Student: How does a minibinder grip a site that mixes exposed hydrocarbon with charged groups? The target is ribosome-binding factor A from Pseudomonadota.

Target sequence: MPREFPRSRRVGEAIQRILGEALAARIRDPRLIGVTITQVEVSRDLSVARVFYAVLGRDAPPNEIEAGLRAAHGFLRSAIARELRVRKVPELRFRHDDALAKAQSLDRLIEQAVALPSPGKTEQVSNAGHQADHDQ

Starting binder: QNNLTKGERIMINFFRRLKKKLQKLINKLKENKAVLEISKEAVKPGEELIDAAEERKDFSEIVKKDLKDLKKQVEKLKEVVKELEQ

In silico complex, binder last:
């Protein structure tokens, strides 16, 4: 049987790259600081793209992030249209990445357990430690 | 491996790190029961992470394998906590 990658997967990977670059370099809305695109799922007919995001490095109200994404929606769609050269840009539906958020929370809880007996959490989170950070 | 998305690479790094930290916590718990209450507090968040991650049908087989390994560690923690509460 032939082995072919679905077009929707390739489109999703391209959208993830395009949106990530736009959020990092071109959008200056403070409501979107720390927003990272973690996955994009595109429907088989290419009509809808579910865009998973996480907010790294700050606590942000969900409604603030959603408002920022709504305000940026047209700019983000235009970036996709320009770079993919498609007639119809998939409808973008943003979803919070619950798995990543839960992984971050569990990691902090276990790290706190190892740091006993510190009664007040000394935040090593902004850490100079370069500890929990890994780039691989 | 090299065909992983950036999001998948982030998730794998967390899964592997959490697996190691959970093993250290389990070992500490077996040796010193003083950490029992914190260990109990980690079980439910661990299970919730596994559930949320298993709902992601878009994960590649590499990510799913690391998730299964993490799930085994969460289950092991739960078993040790239950045993020590008795």
């Amino acid at each position: 049987m032939p082995r072919e990658f679905p077009r929707s997967r390739r489109v999703g990977e391209a959208i993830q790259r395009i949106l990530g670059e736009a959020l990092a370099a071109r959008i200056r809305d403070p409501r979107l600081i720390g927003v990272t695109i973690t996955q994009v799922e595109v429907s088989r007919d290419l009509s809808v793209a579910r865009v998973f995001y996480a907010v790294l490095g700050r606590d942000a109200p969900p409604n603030e992030i959603e408002a920022g994404l709504r305000a940026a929606h047209g700019f983000l769609r235009s970036a996709i249209a320009r770079e993919l050269r498609v007639r119809k840009v998939p409808e973008l539906r943003f979803r919070h990445d619950d798995a990543l958020a839960k992984a971050q929370s569990l990691d902090r809880l276990i790290e706190q357990a190892v740091a006993l007996p510190s009664p007040g959490k000394t935040e090593q989170v902004s850490n100079a430690g370069h500890q929990a950070d890994h780039d691989q | 491996q090299n065909n992983l998305t950036k999001g998948e690479r982030i998730m794998i790094n967390f899964f592997r790190r959490l697996k190691k930290k959970l093993q250290k916590l389990i070992n500490k718990l077996k040796e010193n029961k003083a950490v029992l209450e914190i260990s109990k507090e980690a079980v439910k968040p661990g299970e919730e992470l596994i559930d949320a991650a298993e709902e992601r049908k878009d994960f590649s087989e590499i990510v799913k394998k690391d998730l299964k390994d993490l799930k085994k560690q969460v289950e092991k923690l739960k078993e040790v906590v239950k045993e020590l509460e008795q």

Tutor: It has to cover nonpolar surface without stranding charges away from water. Here, binder helices 1 and 2 lie along the target helix bearing L100, D107 and I110, while binder loops reach the strand around target Q39. All structures and outcomes we discuss are computed, not measured. Each candidate carries mutations in the binder and is compared with the template, the best design so far.

Student: What about T to N at position 5 with F to M at 14?

Tutor: They are predicted to be tolerated, with no gain, so the template stays. Binder N5 loses threonine's hydrogen bond to target Q39. M14 still covers target L100, A103 and Q104, though it misses D107.

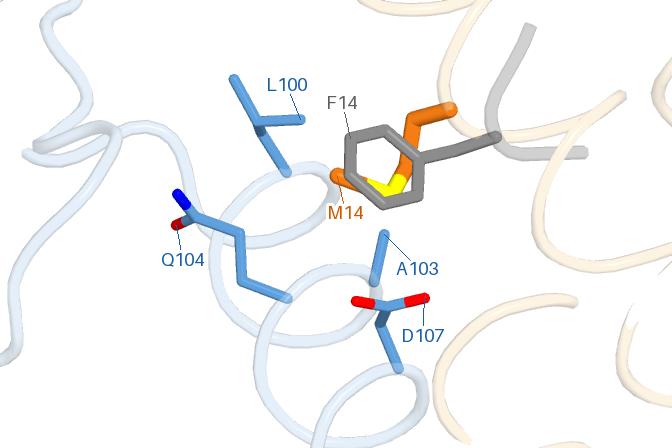
F to M at position 14 near target L100, A103, Q104 and D107, with the old side chain gray, the new one orange and target residues blue. Each close-up shows one of several predicted models, with close polar atoms joined by dashes; the text follows the consensus of the predictions, so the two can differ.

Student: And P to I at position 45 with D to Y at 58?

Tutor: These are predicted to stabilize the complex, and both enter the template. In helix 2, proline only grazed the target, whereas I45 rests against target K102, S105 and L106. In the loop, Y58 replaces an acid beside the acidic target E41, lies against that residue and hydrogen-bonds to the V42 backbone. Better packing and relieved repulsion may both contribute.

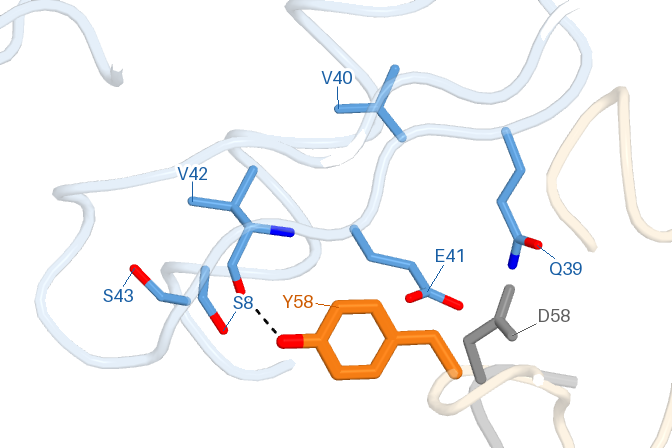
D to Y at position 58 near target Q39, E41 and V42.

Student: G to R at position 7 with A to P at 42?

Tutor: That pair is predicted to be damaging. Bulky R7 merely brushes target A99, and P42 meets target L109, but binder I38 loses L109. Proline lacks the amide hydrogen a helix needs, so it may strain helix 2.

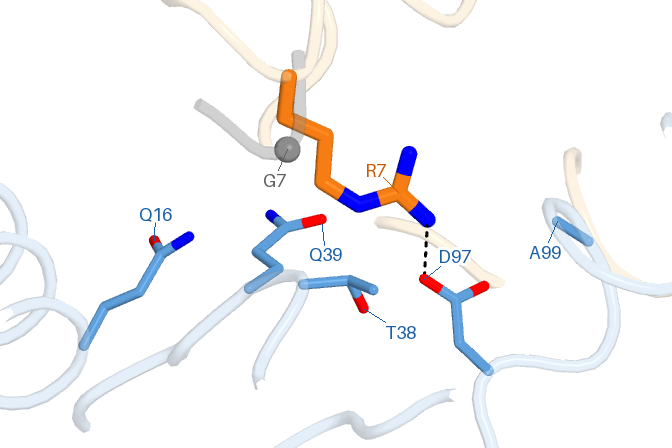
G to R at position 7 near target Q16, T38 and A99.

Student: K to N at position 21 with A to S at 42?

Tutor: Predicted stability hardly changes, and neither is kept. Binder N21 gives up salt bridges to target D107 and E111, while S42 stays as marginal as alanine. Perhaps water competes well enough that those bridges add little.

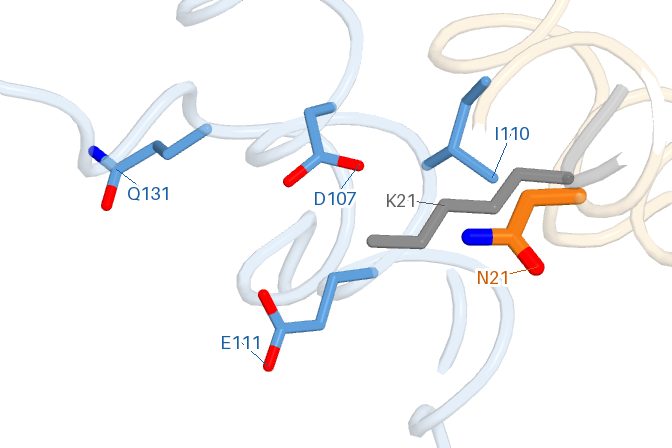
K to N at position 21 near target D107, I110 and E111.

Student: A to P at position 52 with R to L at 56?

Tutor: They are predicted to destabilize the complex. Binder A52 sat against target D98 and A99, and R56 bonded to target Q39 and D97. Neither replacement holds a contact, and the binder shifts. Helix distortion, lost polar pairing or both could be responsible.

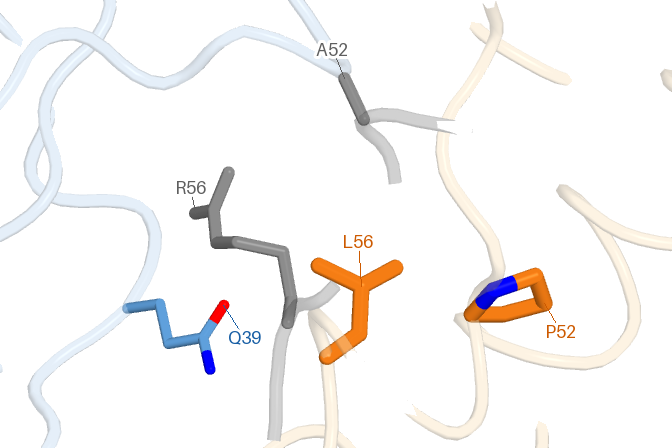
R to L at position 56 and A to P at 52 near target Q39, with the old binder overlaid on the new pose.

Student: T to N at position 5, A to S at 34, E to Q at 55 and R to K at 56?

Tutor: This set is predicted to be advantageous and becomes the template. Binder N5 contacts target Q16 instead of E13, S34 reaches target P119, and K56 preserves the salt bridge to target D97. Yet Q55 loses a bridge to target R95, and binder Y58 loses its V42 bond. The contacts don't clearly explain the gain.

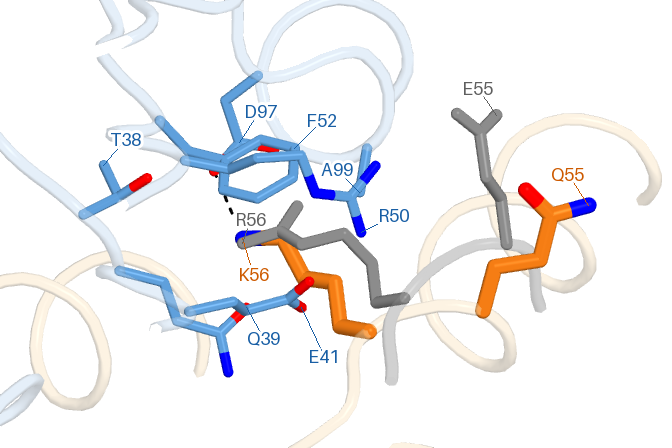
R to K at position 56 and E to Q at 55 near target Q39, F52 and D97.

Student: L to Y at position 25 with A to K at 53?

Tutor: The prediction is severe destabilization. Binder Y25 keeps target I110 and adds A113, but K53 finds no partner where alanine skimmed target A99. The binder moves, pulling its I10 off target L100. The larger side chains may not fit the old arrangement.

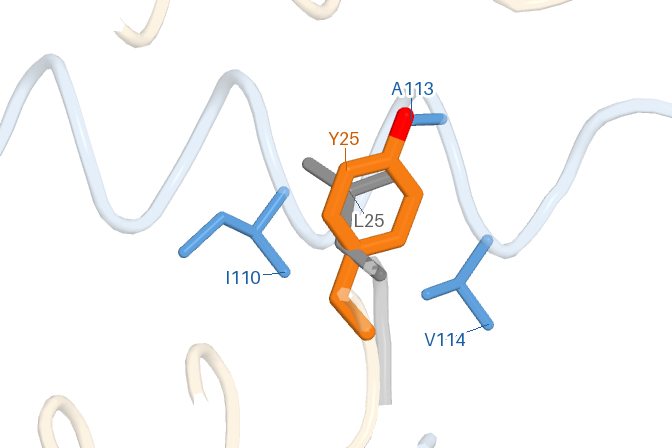
L to Y at position 25 near target I110, A113 and V114, with the old binder overlaid on the new pose.

Student: N to T at position 5, K to T at 6, N to R at 27 and E to L at 41?

Tutor: Together they are predicted to be damaging. The threonines weaken contact with target Q16 and give up target T36, possibly loosening the start of helix 1. Binder position 27 stays out of contact, and L41 meets target L109 as glutamate did.

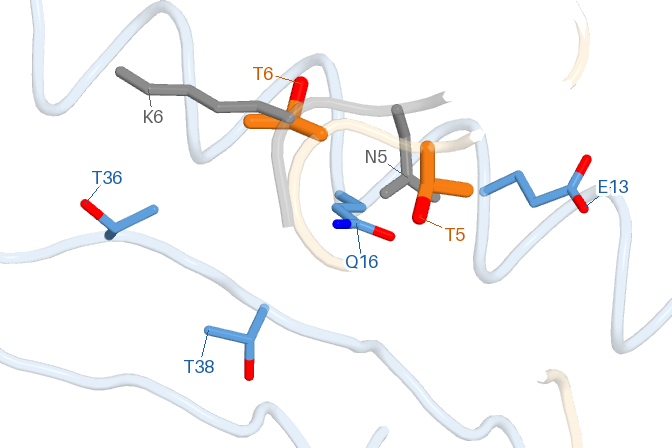
N to T at position 5 and K to T at 6 near target E13, Q16 and T36.

Student: F to K at position 14 with Y to D at 58?

Tutor: Destabilization is predicted. Binder K14 scarcely reaches the patch around target L100 that phenylalanine covered. D58 loses target R9 and again puts negative charge beside target E41. Either could hurt.

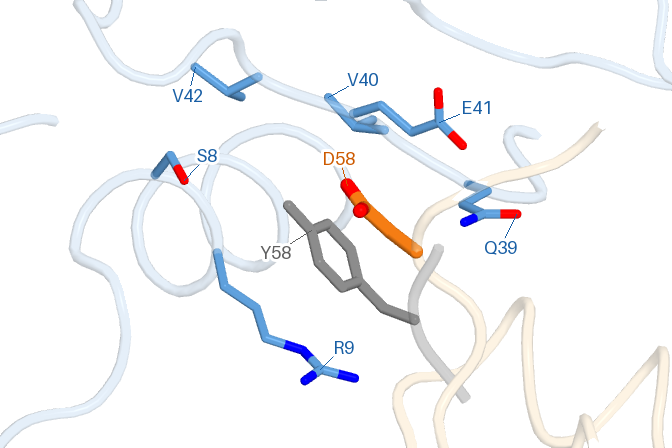
Y to D at position 58 near target R9, Q39 and E41.

Student: F to M at position 14 with A to I at 52?

Tutor: This candidate is predicted to destabilize the complex. Binder M14 again misses target D107, while I52 adds target K102 to alanine's contacts. Methionine was tolerated earlier, so crowding by the branched isoleucine is a suspect, although the template has changed since.

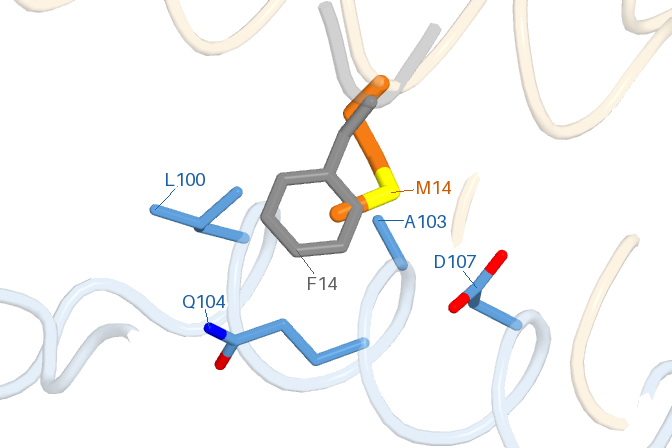
F to M at position 14 near target L100, A103, Q104 and D107.

Student: M to L at position 11 with I to V at 38?

Tutor: Both are conservative, yet the pair is predicted to be damaging. Binder L11 retains target A99 and L100, and V38 retains target L109 and A113. Elsewhere, contacts with target R9, Q16 and T36 disappear, so small shape changes may spread.

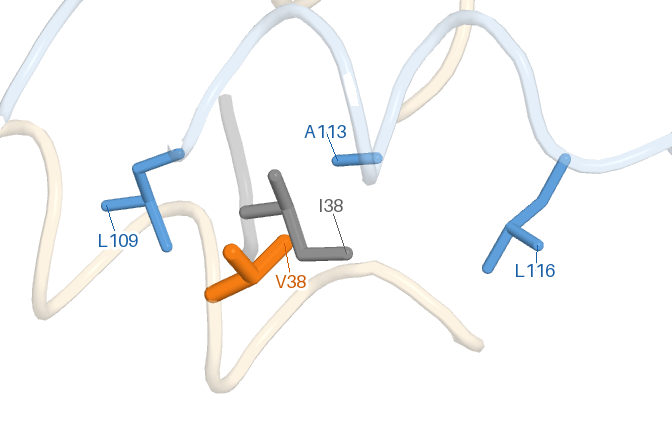
I to V at position 38 near target L109, A113 and L116.

Student: K to R at position 21 with K to Y at 28?

Tutor: They are predicted to be tolerated but are not kept. Binder R21 bridges to target D107 but no longer E111. Y28 forfeits lysine's hydrogen bonds to the backbone of target A113, V114 and L116, apparently at little net cost.

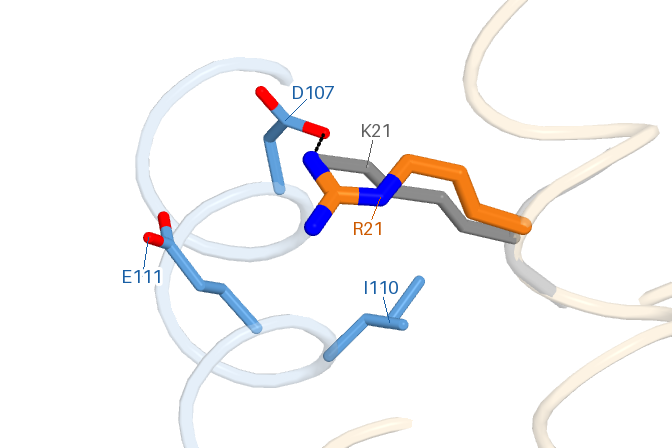
K to R at position 21 near target D107, I110 and E111.

Student: M to Y at position 11 with L to Y at 84?

Tutor: These are predicted to stabilize the complex, and both join the template. Methionine offered only packing against target A99 and L100. Binder Y11 keeps L100 and hydrogen-bonds to target T38 and D97, its ring and hydroxyl suiting a boundary between nonpolar and polar surface. Y84, in helix 3, makes no steady target contact, so Y11 is the likelier cause, though it never appears alone.

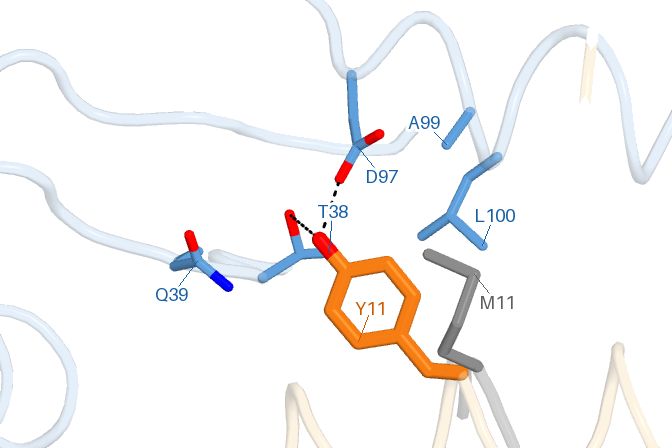
M to Y at position 11 near target T38, D97 and L100.

Student: K to N at position 21, L to M at 22, L to F at 25 and K to H at 56?

Tutor: The set is predicted to be neutral, and the template stands. Binder N21 and H56 trade salt bridges for hydrogen bonds to target D107 and D97, respectively. M22 and F25 keep target I110 and cover more of its helix, perhaps compensating. Since F25 fits here, ring size alone cannot explain the earlier loss involving Y25.

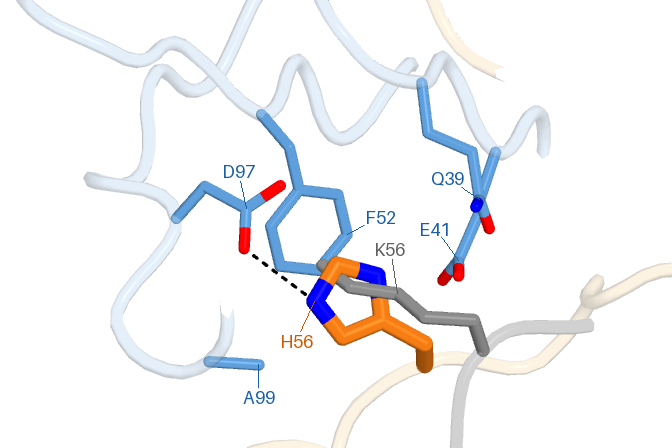
K to H at position 56 near target Q39, F52 and D97.

Student: Y to E at position 11, L to P at 49, K to F at 56 and F to Q at 59?

Tutor: They are predicted to be severely damaging. Binder E11 loses tyrosine's hydrogen bonds and meets target L56 instead. P49 leaves target A99 and A103, F56 and Q59 hold no contact, and the binder shifts. Target D97 loses both binder partners while helix 2 acquires a proline, so the causes are entangled.

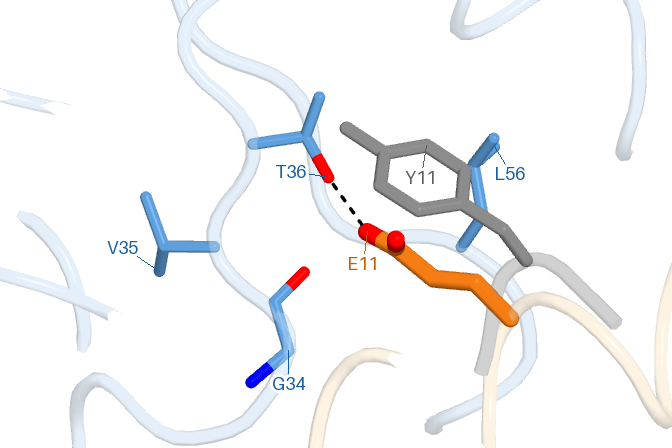
Y to E at position 11 near target T36 and L56, with the old binder overlaid on the new pose.

Student: R to K at position 17, L to S at 18, K to R at 56 and F to L at 59?

Tutor: These are predicted to be tolerated, leaving the template unchanged. Binder K17 touches target D107 without arginine's salt bridge, and S18 swaps nonpolar packing for a hydrogen bond to D107. R56 pairs with target E41 instead of D97, and L59 remains peripheral. New polar pairings may offset the losses.

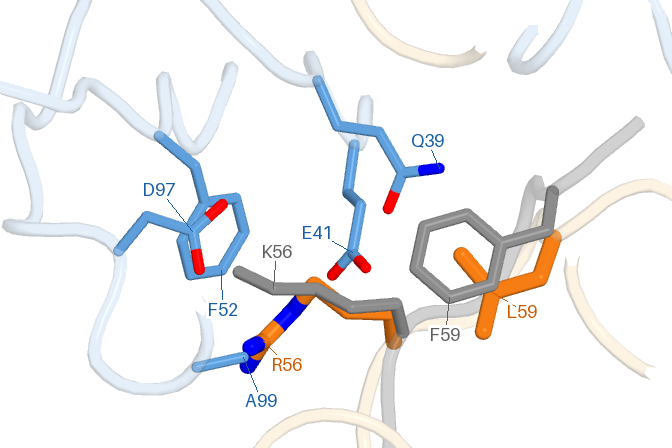
K to R at position 56 and F to L at 59 near target Q39, E41 and F52.

Student: Which design comes out best?

Tutor: The one that gained Y11 and Y84, also carrying N5, S34, I45, Q55, K56 and Y58. It is predicted to be far more stabilizing than the start, with a confidently modelled interface.

Final binder: QNNLNKGERIYINFFRRLKKKLQKLINKLKENKSVLEISKEAVKIGEELIDAAEQKKYFSEIVKKDLKDLKKQVEKLKEVVKEYEQ

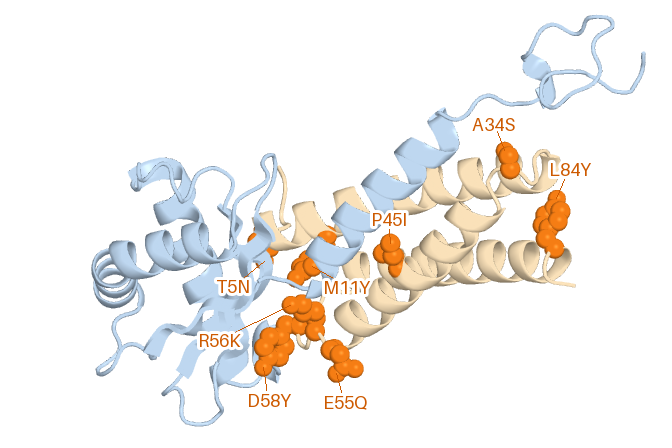
The final complex, with the target pale blue, the binder pale orange and side chains that differ from the start as orange spheres.

Student: So what does this target want?

Tutor: The predictions favor nonpolar coverage of the target helix by binder I10, F14, I38, I45 and L49, with small A52 alongside. They favor tyrosine at binder 11, spanning target T38, D97 and L100, and at 58, beside target R9 and E41. Binder 56 suits a hydrogen-bond donor, whereas the salt bridges from 17 and 21 appear replaceable. Mutations came in groups, so individual roles remain inferences. With that caveat, avoid proline at binder 42, 49 or 52, an acid at 11 or 58, lysine at 14, and a purely nonpolar side chain at 56.